# Fitting a minibinder to the helices of an LprI-like protein

An arginine on one of the target's helices reached out to two acidic side chains of the starting binder, making it the most distinctive residue of the site. The target was a lysozyme inhibitor LprI-like N-terminal domain-containing protein from Alphaproteobacteria, and the binder had 83 residues. None of these binders was made or assayed; every structure and binding effect is a prediction.

Target: MKGFVVTLAALACLAGPASAQPAQPAQQDPAQDVPQLRACAVAAGLGDPEKLEACERPILRSCNDDYALCYNRLFTAWDGLLNASFRELSRTGVLERRDARNLQSAQRAWIKFRDEDCDFYAGVWPGSRPPGQLAACRHRETRERAAVLTVRLEAAKKLRP

Starting binder: MPTLLERILARMDAEDRADFLAAMAENGVDPDDPLQLAQLVAALYRDGLSFGSFIYRMSRIADDPDLTPSPEKVRRLEEALDE

Modelled complex:
Amino acid sequence: MKGFVVTLAALACLAGPASAQPAQPAQQDPAQDVPQLRACAVAAGLGDPEKLEACERPILRSCNDDYALCYNRLFTAWDGLLNASFRELSRTGVLERRDARNLQSAQRAWIKFRDEDCDFYAGVWPGSRPPGQLAACRHRETRERAAVLTVRLEAAKKLRP
Amino acid sequence: MPTLLERILARMDAEDRADFLAAMAENGVDPDDPLQLAQLVAALYRDGLSFGSFIYRMSRIADDPDLTPSPEKVRRLEEALDE
């Protein structure tokens, strides 16, 4: 069994296809988007839109100049933080039970609002819809909501150390 | 060609993907059944989770009493993932 370790396959990797291998260390792994955003946004202060925008730079470097790709990735990252804050606020003992039910209802209504409002926004432009307008609307709405929920979570943590 | 499940997961961050997969396993959701996937999305929307731009649209399609399981309903579910 030990005689079958022939590593000639490693030489084929040196003759790889003509397509350039990407500069892997220069791009942020999508799996790091939410942890990186969370750490930056909490440290920067959740009420400062300019500081929150600065937290987006590692993601923006990883989406090239594709307007829709950039906004969709930003939206996904803020949506992940939104859900993380919502899950934490919804845990037993963090909010009074009535307040937790009110939060769940408000969150459902907000998701409906975002999706319908952004569909309206993206659809009002004459001619072909630019591919990034829907993504930009979702990004803006979701970043704002994520900040609101995360502020409430940080306040709740101070009341229950 | 990516599956519907793969397309749904691609619109989530890693923590949300893990939660969705865990919910699939817990509820015995068939990964190849578009209607079961959409029903899970609708249940998570009712819980207040925002799994990407498609969650409200898919929940409406899954819960629409005027639509029966059909190729048209599956097509609409797949379209809900598009921008």

That arginine, R87, formed salt bridges with D16 and D19 on the binder's second helix. The binder's third helix ended against target Q104 and R108, the following loop crossed target D79, N83 and F86, and the fourth helix lay against target F75 and D115.

## The central loop and the helix before it

The first trial combined G48→S and R60→E. Binder G48 had grazed target F86, Q107, R108 and I111, while R60 had no lasting contact. The variant lost predicted affinity. It could not be placed reliably on the target. The loop may have needed glycine's small size, but the two effects could not be separated.

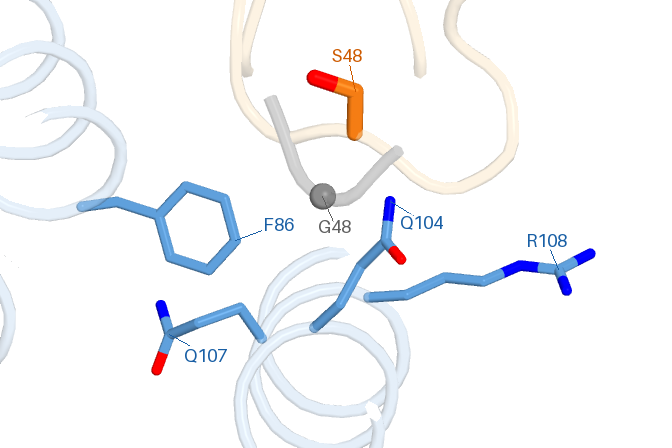
G48→S near target F86, Q104, Q107 and R108, with the old side chain gray, the new one orange and target residues blue. Throughout, dashed lines are the polar contacts of just the one model drawn; the discussion ignores those that don't recur across predictions.

Next, F51→R replaced a binder phenylalanine that brushed target D79, N83 and R87. Relative to the running best, it made a poorer predicted binder. No clear binding mode emerged; an added positive charge probably sat badly among the target's arginines.

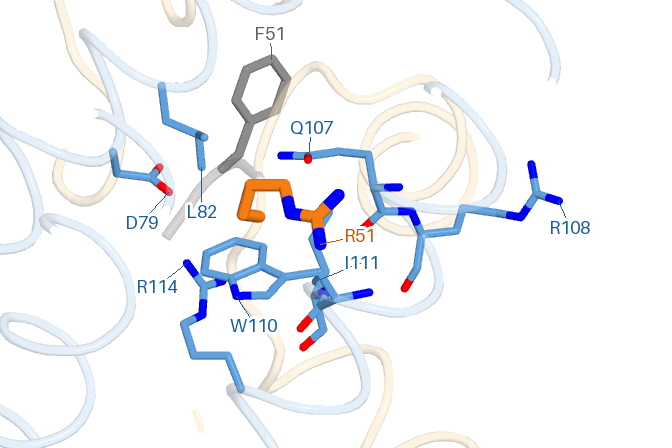
F51→R with target D79, L82, Q107, R108, W110, I111 and R114.

D47→N altered a binder residue with a backbone hydrogen bond to target Q104. With it, we saw looser modelled binding and an uncertain placement. Asparagine offers the same backbone, so the lost negative charge may have mattered on this basic surface.

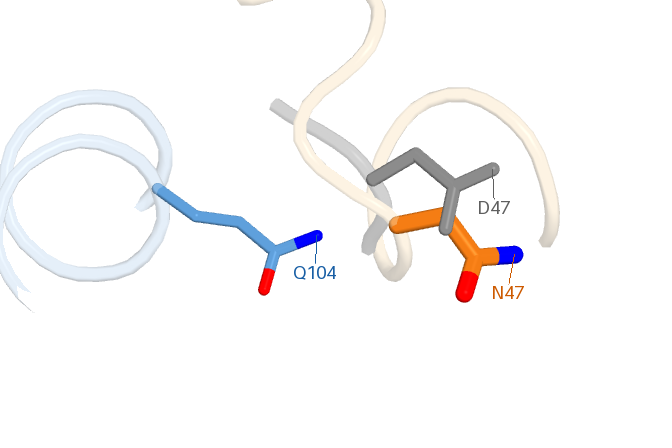
D47→N beside target Q104.

R46→W changed its neighbour, which had a backbone hydrogen bond to target R108. The predicted interaction suffered, leaving no dependable pose. The backbone contact alone did not explain why.

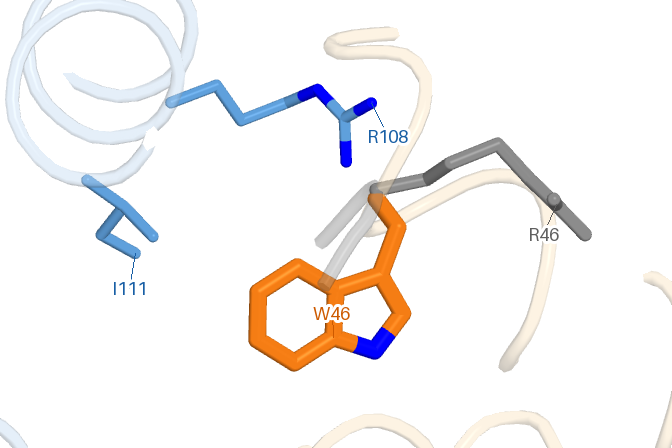
R46→W with target R108 and I111.

L49→Q and F51→M came together. Binder L49 had rested against target N83 and F86, while F51 made only its glancing contacts. The computed verdict was a gain, and this became the running best. The binder shifted: Q49 merely skimmed target R87, while M51 packed against F86, Q107 and R108 and made a backbone hydrogen bond to N83. Binder D13 and E15 gained salt bridges to target R87 and R91 respectively, and D19 lost its bridge to R87. Flexible, uncharged methionine plausibly fitted this partly hydrophobic patch better than phenylalanine or arginine, though neither replacement could be credited alone.

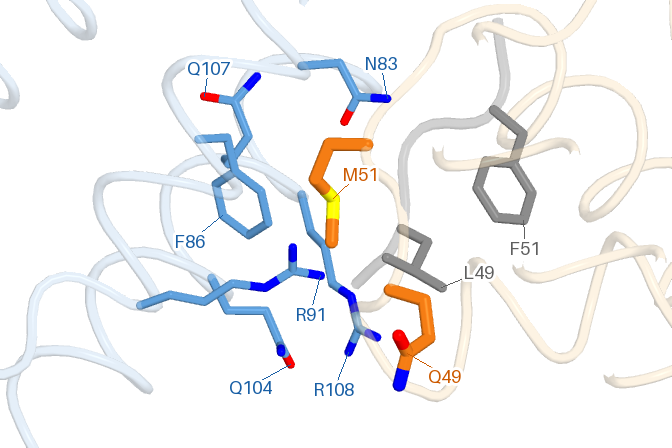
L49→Q and F51→M with target N83, F86, R91, Q104, Q107 and R108.

On that background, S50→F replaced a binder serine hydrogen-bonded to target N83. The variant lost a great deal of predicted affinity and had no settled pose. Phenylalanine cannot supply the hydroxyl, on which this version of the loop may have depended.

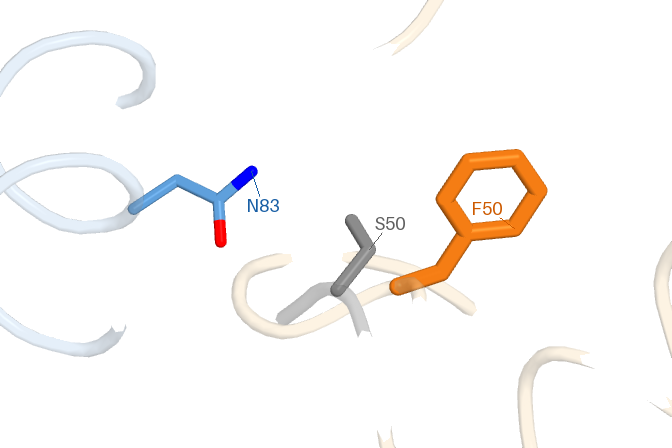
S50→F beside target N83.

R46→D reversed the charge of the binder residue still linked by a backbone hydrogen bond to target R108. Against the running best, it made a far poorer predicted binder, with no reliable placement. Simple charge pairing would have suggested otherwise. Since tryptophan also lost, arginine perhaps supported the binder's local structure.

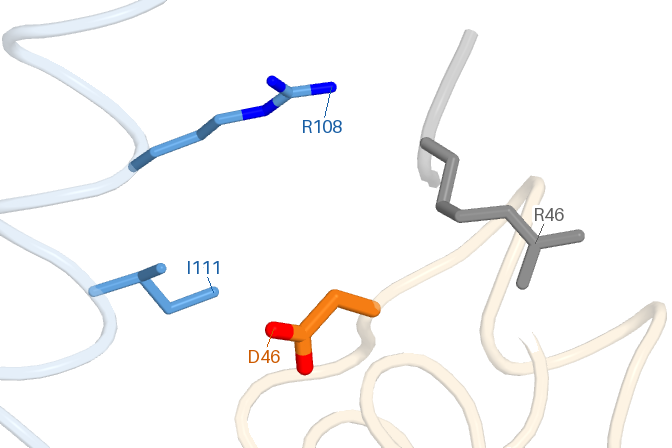
R46→D with target R108 and I111.

## Around the arginine pair and target N83

E15→W replaced a binder glutamate that lay against target R87 and formed salt bridges with both R87 and R91. We saw much looser modelled binding. The pose became uncertain, suggesting that an aromatic ring could not stand in for the paired charges.

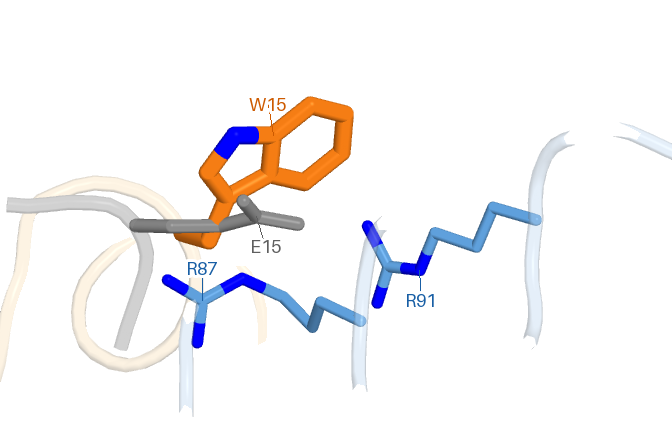
E15→W facing target R87 and R91.

E15→R put a positive charge in place of the same bridging glutamate. The predicted interaction suffered badly. No convincing complex formed, probably because two attractions had become repulsions.

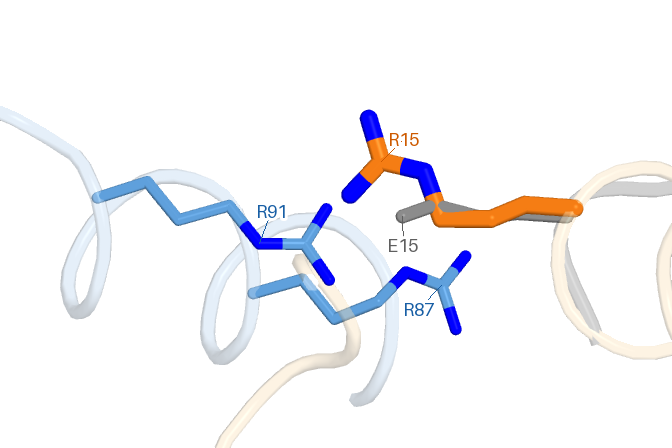
E15→R facing target R87 and R91.

The next trial paired D16→A with R46→Q. Binder D16 had a hydrogen bond to target N83 and a salt bridge to R87; R46 had its backbone bond to R108. The computed verdict was a heavy loss, without a trustworthy pose. Alanine could make neither of the aspartate's bonds, but position 46 had already proved sensitive, so either replacement might have been responsible.

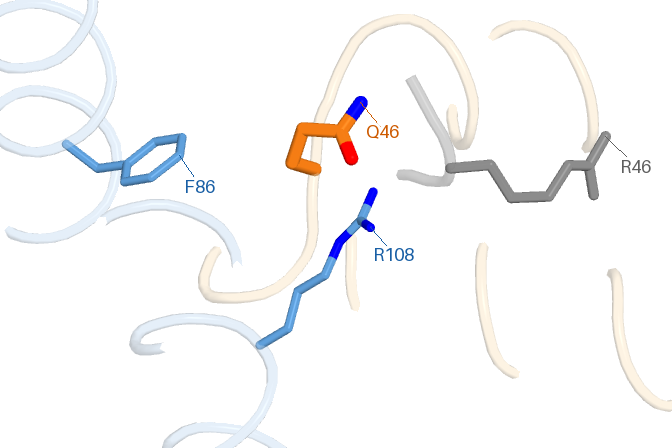
R46→Q with target F86 and R108.

G52→Y added a large side chain where the binder's glycine only grazed target D79, N83 and I111. The variant gained predicted affinity and became the running best. Y52 packed against target N83 and made a backbone hydrogen bond to it, while binder S50 lost its own bond to N83. Elsewhere, binder D16 settled against target R87, D19 bridged to R91, and D47 regained its backbone bond to Q104. The ring probably covered surface that glycine had left open, steadying the wider interface.

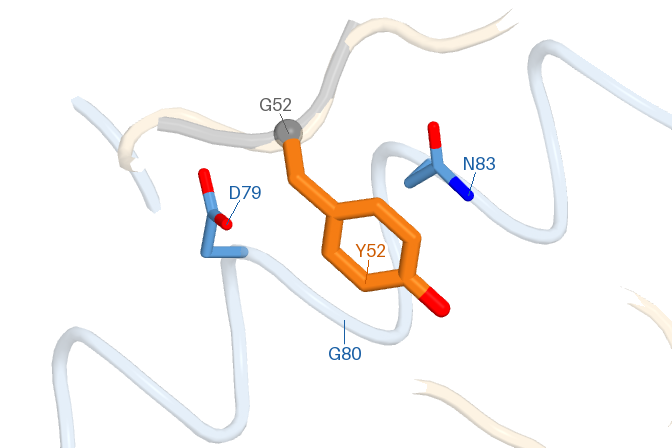
G52→Y with target D79, G80 and N83.

E15→F and G48→L followed. Binder E15 still bridged target R87 and R91, and G48 lightly touched F86, Q104 and R108. Relative to the running best, the pair made a much poorer predicted binder that could not be positioned with confidence. Lost salt bridges or crowding at the glycine would each fit the earlier trials.

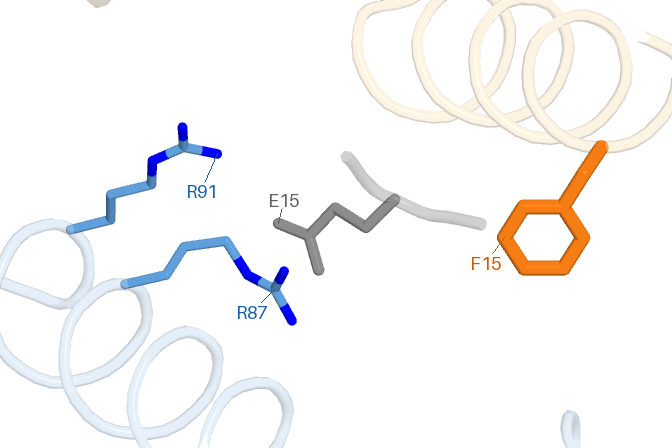
E15→F facing target R87 and R91.

## The fourth helix and the central segment

R57→T came with E83→Q. Binder R57 sat near the like charges of target R114 and R138, and binder E83 just reached target F75 and R138. We saw far looser modelled binding and no firm pose. Removing a repulsion should have helped, so the contacts offered little explanation; losing the glutamate's charge, or placing β-branched threonine in a helix, may have cost more.

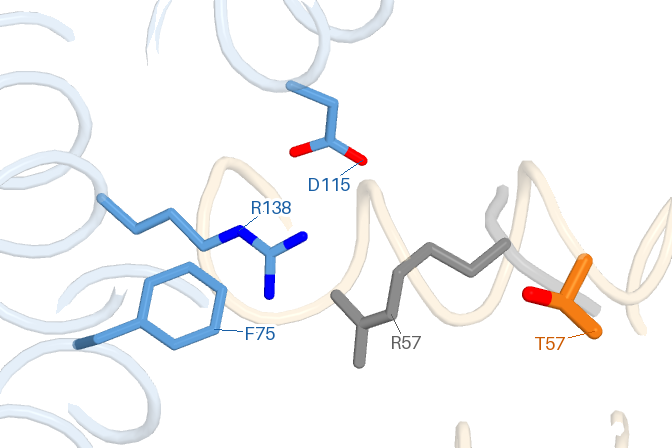
R57→T with target F75, D115 and R138.

R46→D was then tried with Y52 present, binder R46 still making its backbone bond to target R108. The predicted interaction suffered severely. Again there was no dependable placement, so the tyrosine had not relieved this position's sensitivity.

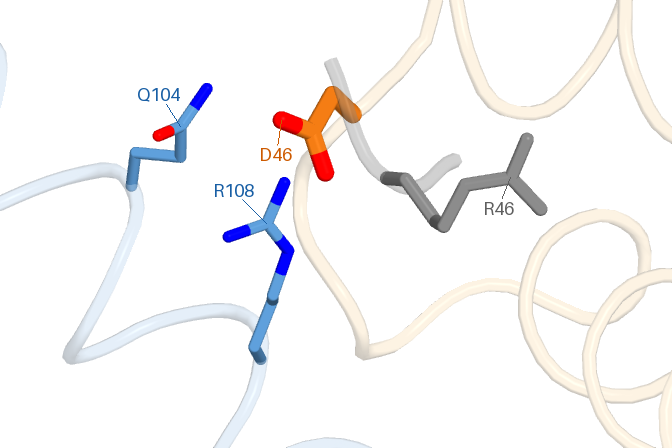
R46→D with target Q104 and R108.

S50→F also returned, with the binder's serine now only brushing target N83. The computed verdict was a gain, and the replacement was kept. F50 itself scarcely contacted N83, but binder Y52 exchanged its backbone hydrogen bond to that residue for one through its side chain. The two backgrounds for S50→F differed only by G52→Y, so the tyrosine had probably made the serine's hydroxyl dispensable. Why phenylalanine actually helped was less clear.

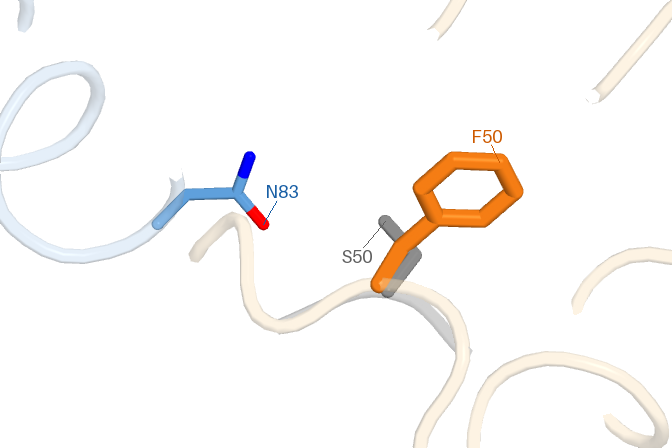
S50→F beside target N83.

## What the target wants

The overall best carried L49→Q, S50→F, F51→M and G52→Y. It was predicted to bind far better than the starting design, with a confidently modelled interface.

Final binder: MPTLLERILARMDAEDRADFLAAMAENGVDPDDPLQLAQLVAALYRDGQFMYSFIYRMSRIADDPDLTPSPEKVRRLEEALDE

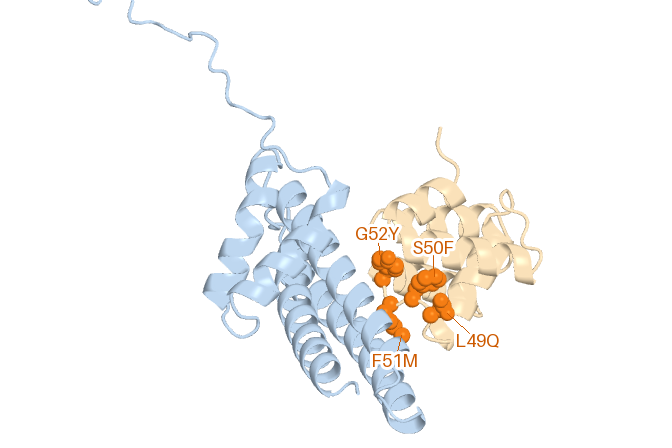
The final complex, with the target pale blue, the binder pale orange and side chains that differ from the start as orange spheres.

The predictions favored acidic side chains facing target R87 and R91, supplied by binder D13, E15, D16 and D19. Position 15 did poorly with an aromatic or positive residue. In the binder's loop, they favored flexible methionine at 51, introduced alongside glutamine at 49, against target F86, Q107, R108 and I111. Tyrosine at 52 provided both packing and a hydrogen bond to target N83. Phenylalanine at 50 was favored only once that tyrosine was present.

Binder Y45, R46 and D47 held the edge at target R108 and Q104, and replacements at 46 and 47 were disfavored even though their contacts were backbone bonds. At the other edge, neither of them varied, the binder's small polar S53 bonded to target D79 and R114, and aromatic Y56 lay against I111, K112 and D115. The predictions also argued against arginine at binder position 51 and, less firmly because those replacements came in pairs, against enlarging G48 or removing D16 or R57.